Review of antibody variants against a DUF4167 domain-containing protein

The target was a DUF4167 domain-containing protein from Archangiaceae, possibly a single domain of it, with this sequence: MTSAPQDTPQQPLTDEQKAEQYAQKIREHLEAARQLAADAGQLALHHGHAEATRRYVQLGKQLEFSEKIRGHAETADMRSYRHTEG

The site was an almost entirely helical surface of mixed hydrophobic and charged residues. The starting binder was an antibody Fv: VH: QVQLQQSGPRLVRPSQTLSLTCAISGDSVSRKGTAWSWIRQSPSRGLEWLGRTLYIFRWQNDYAVSVKSRITVNPDTSRNQFTLQLNSVTPEDTALYYCARSIGGNSFFERNSLAYWGQGTLVTVSS VL: QSALTQPASVSGSPGQSITISCTGTSSDDVFEFGVNWYQQHPDKAPKVLLYEVSKRASGVSSRFSGSKSGNTASLTISGLQAEDQADYHCSSGLRGGQIVFGGGTKLTVL

Predicted structure:
């Protein structure tokens, strides 16, 4: 028994579509890391580990800032892909 | 929409245990990272945070130093509520008691906030 | 005695801007884990306005803004309205396992 091939193969992603996919994946990973930093900070705080708490809180702030940079990079990139020559 | 409904006695005798319940609707007490707190308010001491419980990978409790030897905050996932027990009360524990939920659980700073408050329960400790 | 000092009262006229201060009484950085601000009308529970110094809670008007410099945090209310008449409380974040409130400030809108 043979299965029929797909009648219309999926088109490969364009570079613009790949760029959007990378930007979204980076967003997801940064958000996951930020949540883990908050959790690690809470655990450190619960045990009275003041230095570790400060460092995880700072890490969370830096990850929040990194997400802003990622967003700006995506915006600039999408603007470039969609810019028409003038 | 999150709502917190408090219940419990309004009069407690000195040396007894003050027990209050905060029933939750529109959310789950076990939502990861969200903090569930008890706060009280009196004319002499203003607002006082008493303690909280939150679930991340296990239940964690944080308690104010002033009551740490006498307080317990317990989540109850089957009834979707959390309780305050304050042992060995004195007239100085007379206050308006509130329960509250944090803004969220997505950041350290959200967890340290008090966003959704119950209606308040005035508890008098008196002979 | 609260470790966070607020003025007991402030007043302003409709349309004015006012600022309420919240100052730590020790040399420690009491706001290293942020400051939160709460509004409380008579006979009501507090309502969160700001967290993490300057972040507005959902639904809070942009007339409310926050800042921090050293051991002093500030809540600024612009375009005062009659409904802004209330008590305002600051708090530290969970630092050393503790949340600490200021003594509160009564705002009167004249």

Numbering runs sequentially along each chain, without an antibody numbering scheme. All structures and outcomes below were computed predictions, and none was tested experimentally. Each variant was made from, and compared with, the best design up to that point, called the template.

The first variant, heavy K32R, replaced a CDR-H1 lysine that formed a salt bridge with target D39. Modeling suggested that the binder gained affinity, and the variant became the template. Arginine kept the bridge, perhaps with better geometry from its broad guanidinium group. Elsewhere, light F33, G96 and G97 gained contacts with target L45, while heavy R52 and I56 lost theirs with target Q42.

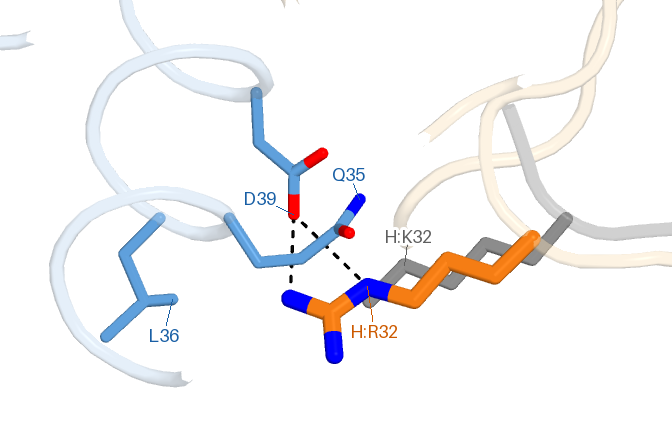
Heavy K32R, with the old side chain in gray, the new one in orange, and target Q35, L36 and D39 in blue. Only one of the repeated predictions is pictured each time, with dashes for its possible hydrogen bonds; some don't hold up in repeat predictions, and the text doesn't count them.

Heavy L54Y changed a CDR-H2 leucine that rested against target Q42. Predicted binding was greatly diminished, and the template was kept. The variant could not be placed reliably on the target. The larger, stiffer tyrosine may not have fitted the interface as this template arranged it.

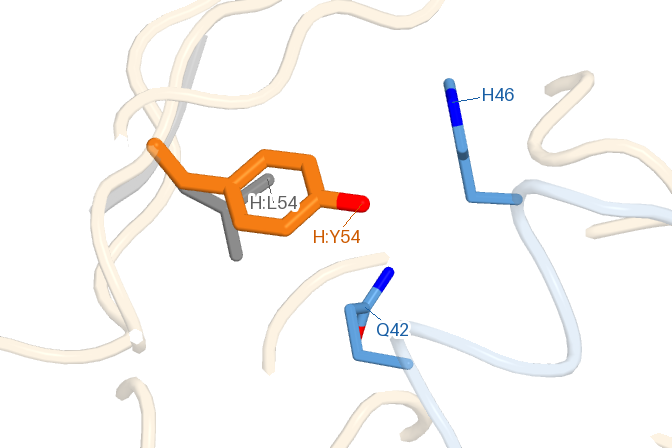
Heavy L54Y laid onto the template's pose, near target Q42 and H46.

Heavy F108M altered a CDR-H3 phenylalanine seated among target G41, L45, T53 and V57. The substitution was predicted to impair binding severely and was dropped. No dependable complex emerged. Glycine leaves a hollow on a helix surface, and a flat ring probably filled the one at target G41 better than flexible methionine could.

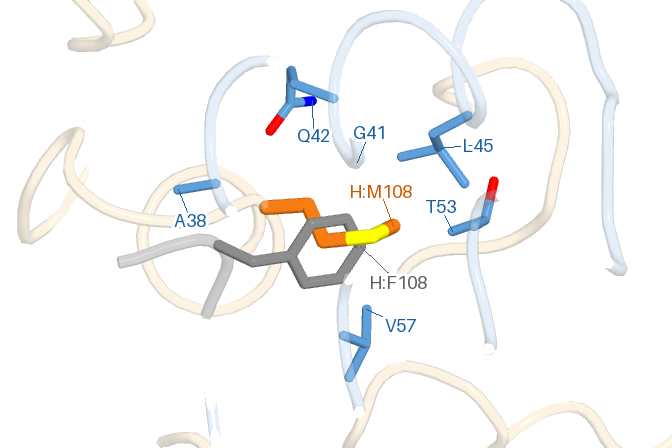
Heavy F108M laid onto the template's pose, among target G41, L45, T53 and V57.

Heavy R32S put serine in place of the arginine paired with target D39. This variant was expected to bind less tightly than the template and was set aside. Serine only grazed target Q35 and D39, and heavy N61 and R111 lost hydrogen bonds, although new ones formed to target Q42. The missing salt bridge was the likely cost.

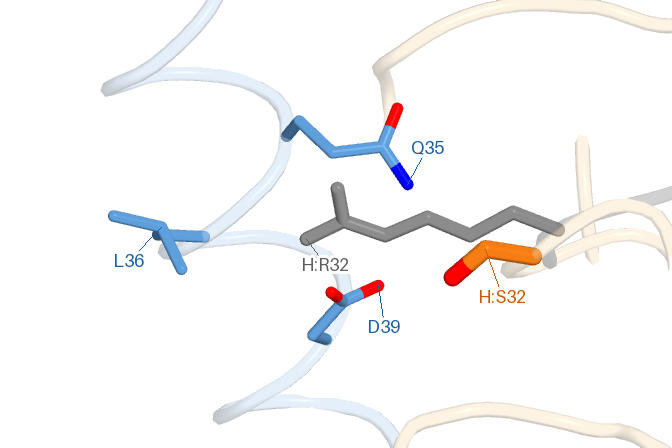
Heavy R32S beside target Q35, L36 and D39.

Heavy R32L/light E52R changed that same arginine together with a CDR-L2 glutamate in marginal contact with target K61. Modeling pointed to much looser binding, and neither substitution was kept. There was no reliable pose to inspect. Leucine could not pair with target D39, and the new arginine may have been repelled by target K61, but the two effects could not be separated.

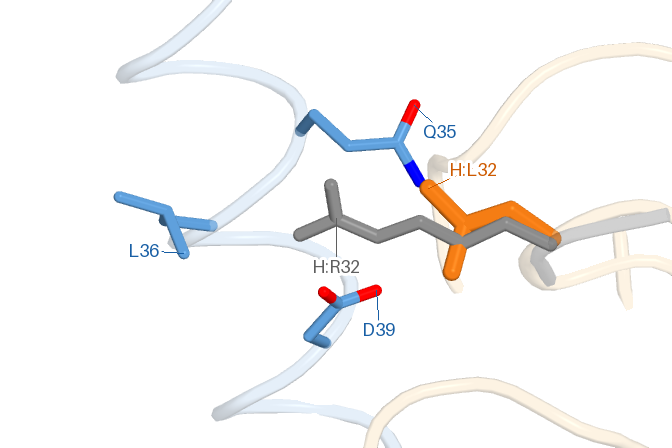
Heavy R32L laid onto the template's pose, beside target Q35, L36 and D39.

Heavy N112T/light F33L replaced a CDR-H3 asparagine that brushed target Q42 and L45, and a CDR-L1 phenylalanine lying against target L45, T53 and R54. The binder was predicted to lose a great deal of affinity, so the template stood. Its position on the target became uncertain. Losing the aromatic cover over the target's helices was a plausible cause, though neither substitution was tried alone.

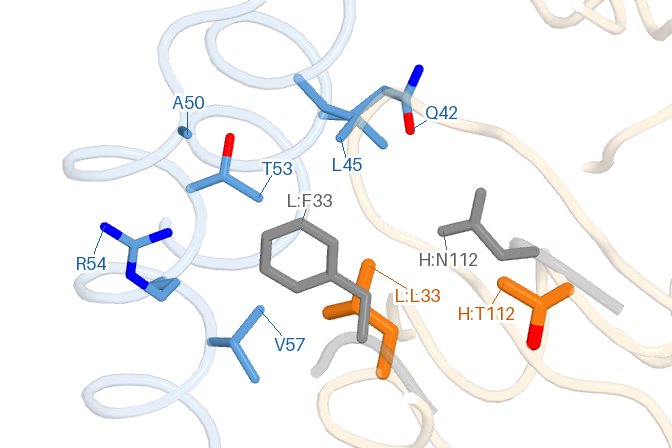
Heavy N112T and light F33L with target Q42, L45, T53, R54 and V57.

Heavy F57T exchanged a CDR-H2 phenylalanine that leaned on target L43 for a small polar residue. Computed binding was diminished, and phenylalanine stayed. No trustworthy pose resulted, but threonine was probably too short to maintain the hydrophobic contact.

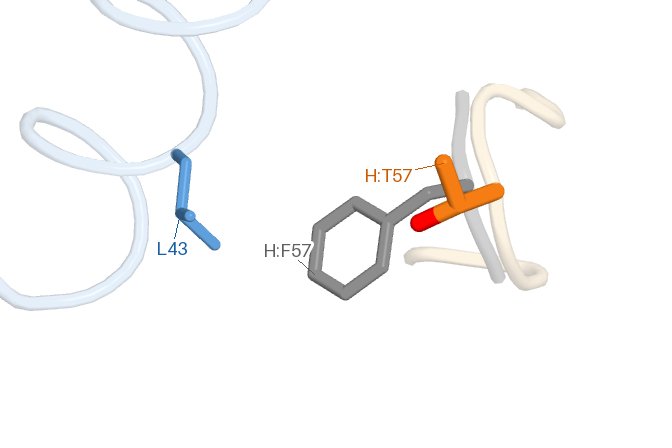
Heavy F57T next to target L43.

Light E52Q removed the charge from the glutamate at the edge of target K61 while keeping its size. The substitution was predicted to impair binding and was not carried forward. The complex was too uncertain to yield contacts. The faint original contact hardly explained the loss, although attraction between opposite charges can act without close packing.

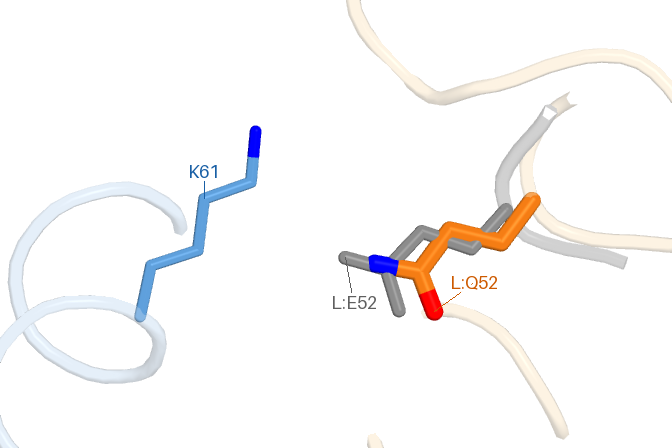
Light E52Q next to target K61.

Light E32R reversed the charge of a CDR-L1 glutamate that formed a salt bridge with target R54. The variant was expected to bind far less tightly than the template and was discarded. It found no convincing placement, most likely because an attractive pair had become two arginines repelling each other.

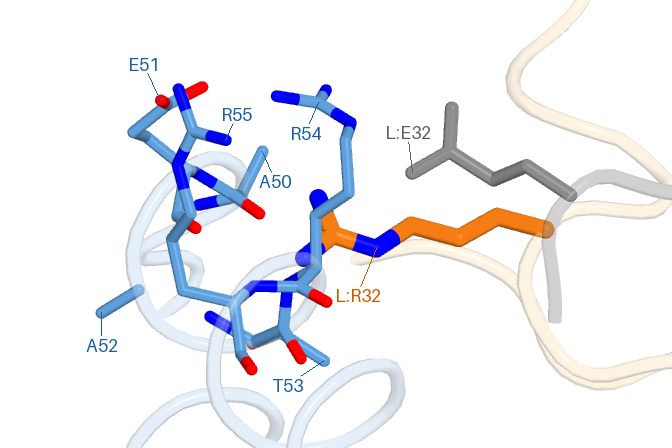
Light E32R laid onto the template's pose, facing target residues A50 through R55.

Heavy N106S shortened a CDR-H3 asparagine that only skimmed target R34, Q35 and A38. The modeled complex suggested tighter binding, and this became the template. Serine formed a hydrogen bond to target E31 and sat against target Q35, so the smaller polar group apparently fitted closer to the helix. Heavy R52 and the backbone of heavy F108 gained hydrogen bonds to target Q42, while heavy R111 lost some contact with target A38 and D39.

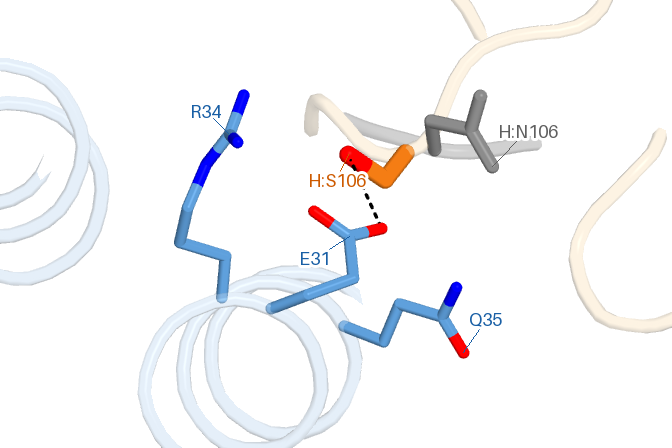
Heavy N106S beside target E31, R34 and Q35.

Heavy Q60L replaced a CDR-H2 glutamine that hydrogen-bonded to the backbone of target Q42 and lay against target H46. Modeling suggested a gain in affinity, and the substitution joined the template. Leucine gave up the hydrogen bond but touched both target L43 and H46, and burying nonpolar surface there probably outweighed the loss. Among other shifts, heavy R111 recovered its lost contacts and light F33 reached target V57, while contact with target Q42 thinned.

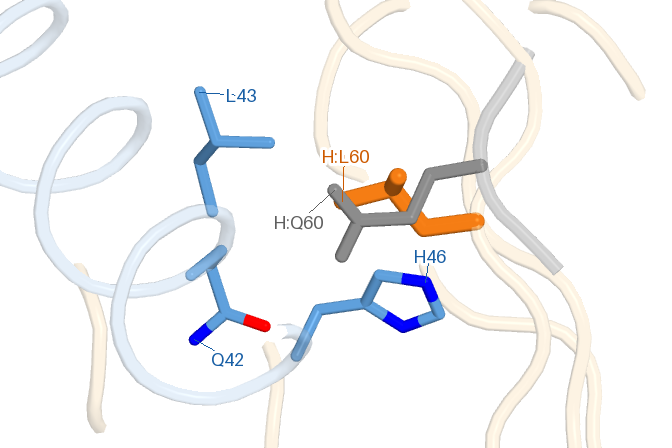
Heavy Q60L with target Q42, L43 and H46.

Heavy R111G removed a CDR-H3 side chain that formed a salt bridge with target D39, hydrogen-bonded to the backbone of target A38, and lay across both residues and target Q42. Predicted binding was roughly preserved, and the template kept its arginine. Glycine scarcely reached target Q42, but heavy L54 and F108 gained contacts with that residue, and heavy D62 met target H46. These adjustments may have compensated, or the arginine contributed less than its contacts implied.

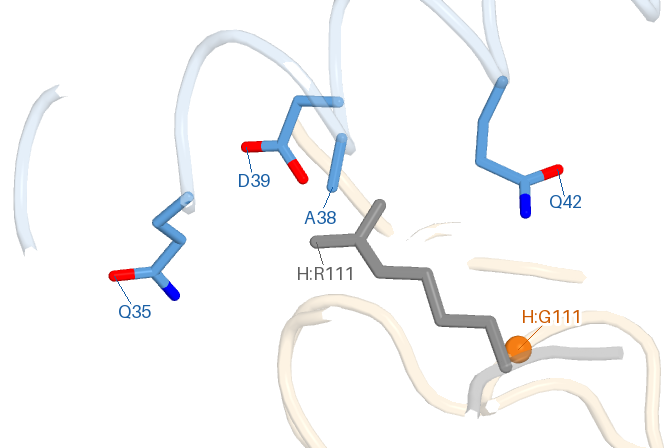
Heavy R111G with target Q35, A38, D39 and Q42.

Heavy I56H/R111W put tryptophan at that arginine's position and histidine in place of a CDR-H2 isoleucine resting on target D39. The pair was predicted to impair binding severely and was dropped. No reliable complex was obtained. Since glycine had been tolerated at heavy 111, the bulk of tryptophan or the change at heavy 56 seemed a likelier cause than the loss of arginine itself.

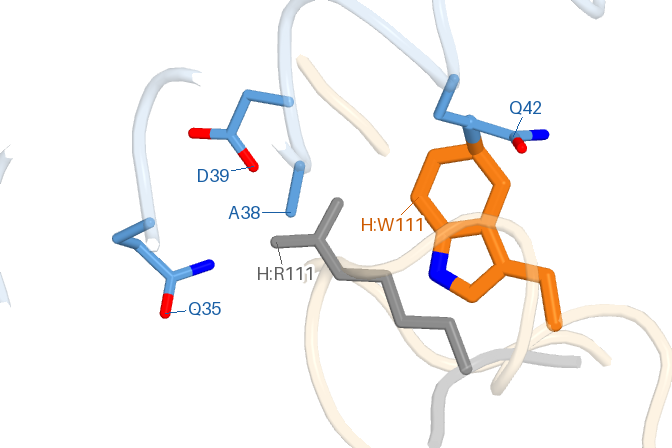
Heavy R111W with target Q35, A38, D39 and Q42.

Heavy R32S was tried again on the updated template, where the arginine still paired with target D39. The variant was expected to bind less tightly and was not kept. Serine made no stable contact, and heavy N61 and R111 again lost hydrogen bonds. New contacts with target R34 and Q42 apparently did not make up for this and the missing bridge.

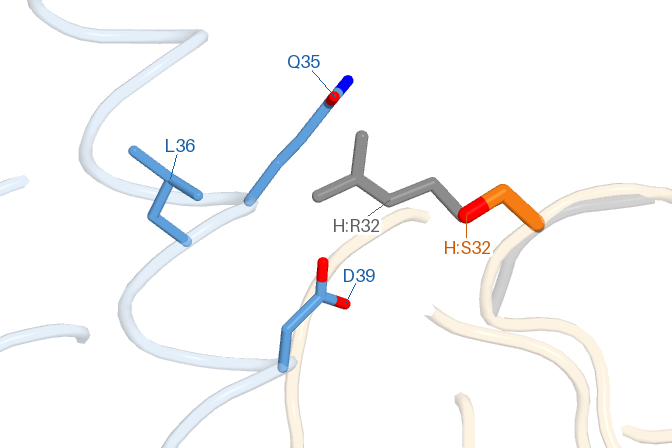
Heavy R32S near target Q35, L36 and D39.

Heavy I56R/light G97Q changed the isoleucine on target D39 and a CDR-L3 glycine in slight contact with target L45. Modeling indicated far looser binding, and the template was unchanged. The pose was too doubtful to interpret. Arginine may have crowded the two heavy-chain arginines already around target D39, or glutamine may have distorted the light-chain loop, but neither was isolated.

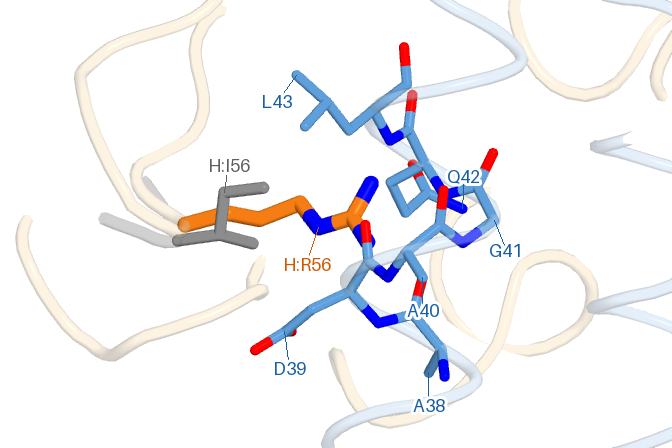
Heavy I56R laid onto the template's pose, along target residues A38 through L43.

Heavy R32H placed histidine where arginine bridged to target D39. Modeling suggested that the binder retained about the same affinity, and arginine stayed in the template. Histidine hydrogen-bonded to target D39 and lay against it and target Q35, while a few contacts around target Q42 and L45 shifted or lapsed. Read alongside serine, this suggested that a well-placed polar contact could stand in for the salt bridge.

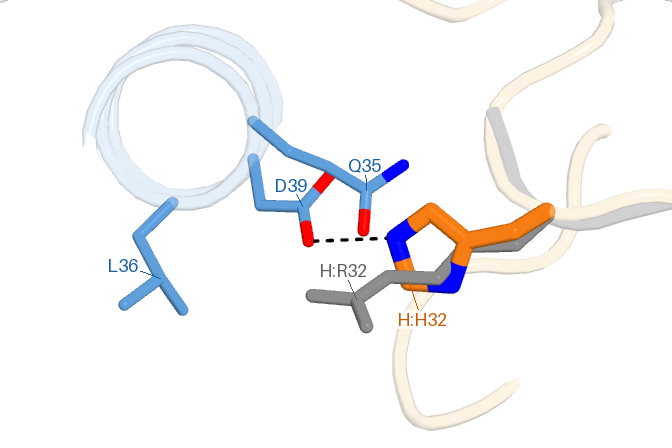
Heavy R32H beside target Q35, L36 and D39.

Heavy L54Y/light G93V replaced a leucine that by now only brushed target Q42 and a CDR-L3 glycine with no consistent target contact. Predicted binding was enhanced, and both substitutions entered the template. Tyrosine settled against target Q42 and valine against target L45. Heavy S106 engaged target E31, R34 and Q35 more fully, while heavy R52 and F108 lost contacts with target Q42 and heavy L60 left target L43. Tyrosine alone had fared much worse earlier, so its effect appeared to depend on context. Either the valine or the intervening heavy N106S and Q60L could have made the difference.

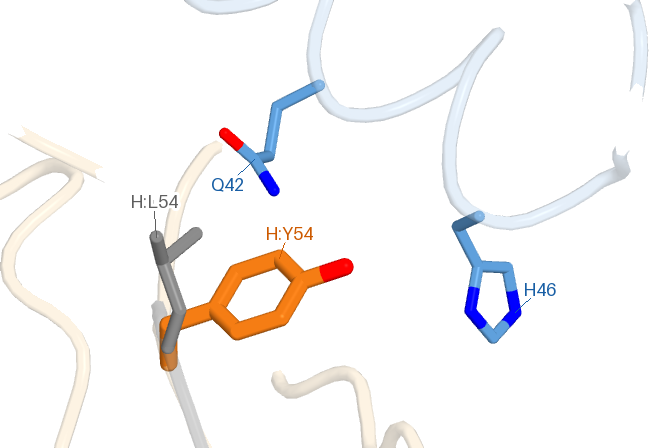
Heavy L54Y near target Q42 and H46.

Light G96F added a ring to a CDR-L3 glycine whose backbone hydrogen-bonded to that of target L45. The substitution made little difference to predicted binding and was not adopted. The backbone bond survived and the ring met target H47 and G48, but heavy S106 lost contacts with target R34 and Q35. The gain at one end of the site may have been offset at the other.

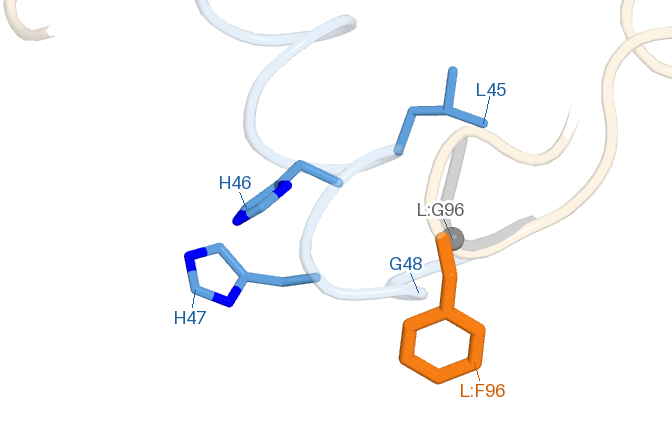
Light G96F beside target L45, H46, H47 and G48.

The best design overall carried heavy K32R/L54Y/Q60L/N106S and light G93V. It gave a confidently modeled interface and was predicted to bind far better than the start. Its sequence was: VH: QVQLQQSGPRLVRPSQTLSLTCAISGDSVSRRGTAWSWIRQSPSRGLEWLGRTYYIFRWLNDYAVSVKSRITVNPDTSRNQFTLQLNSVTPEDTALYYCARSIGGSSFFERNSLAYWGQGTLVTVSS VL: QSALTQPASVSGSPGQSITISCTGTSSDDVFEFGVNWYQQHPDKAPKVLLYEVSKRASGVSSRFSGSKSGNTASLTISGLQAEDQADYHCSSVLRGGQIVFGGGTKLTVL

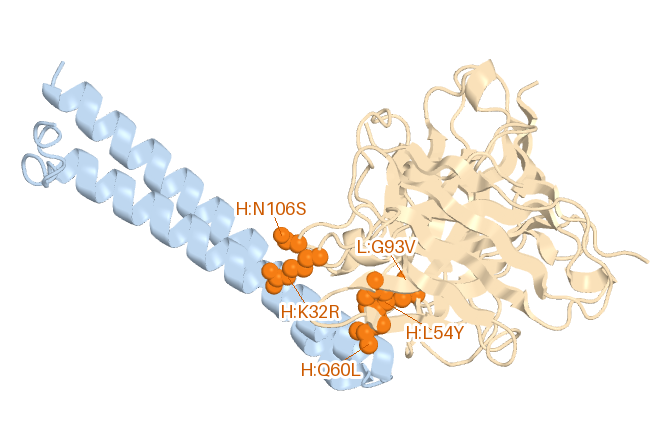
The whole final complex, with the target in pale blue, the binder in pale orange, and the side chains that differ from the start as orange spheres.

For this target, the predictions favored a hydrophobic center over target G41, L45, T53 and V57. Heavy F108 covered it, and methionine was a poor replacement for the ring. Light F33 and V93 also met target L45, though both positions were varied only in paired substitutions, and the backbones of light G96 and G97 bonded to its backbone. Nearby, target L43 and H46 were best served by the nonpolar heavy F57 and L60.

Around that center, the predictions favored complementary polar groups. Heavy 32 did best with arginine or histidine reaching target D39, and heavy 106 with a small serine beside target E31 and Q35. Glutamate was preferred at light 32, opposite target R54, and at light 52, near target K61. Heavy F109, on target V57 and K61, and light K55, paired with target E64, belonged to the interface but were never varied. Heavy 111 tolerated glycine and light 96 tolerated phenylalanine, with no predicted gain.

The predictions argued against a positive charge facing target R54, serine at heavy 32, and removing the rings at heavy 57 or 108. Both paired variants that replaced heavy I56 fared very poorly, which made isoleucine the cautious choice there. Tyrosine at heavy 54 was favored only in the design that also carried light V93, heavy L60 and heavy S106.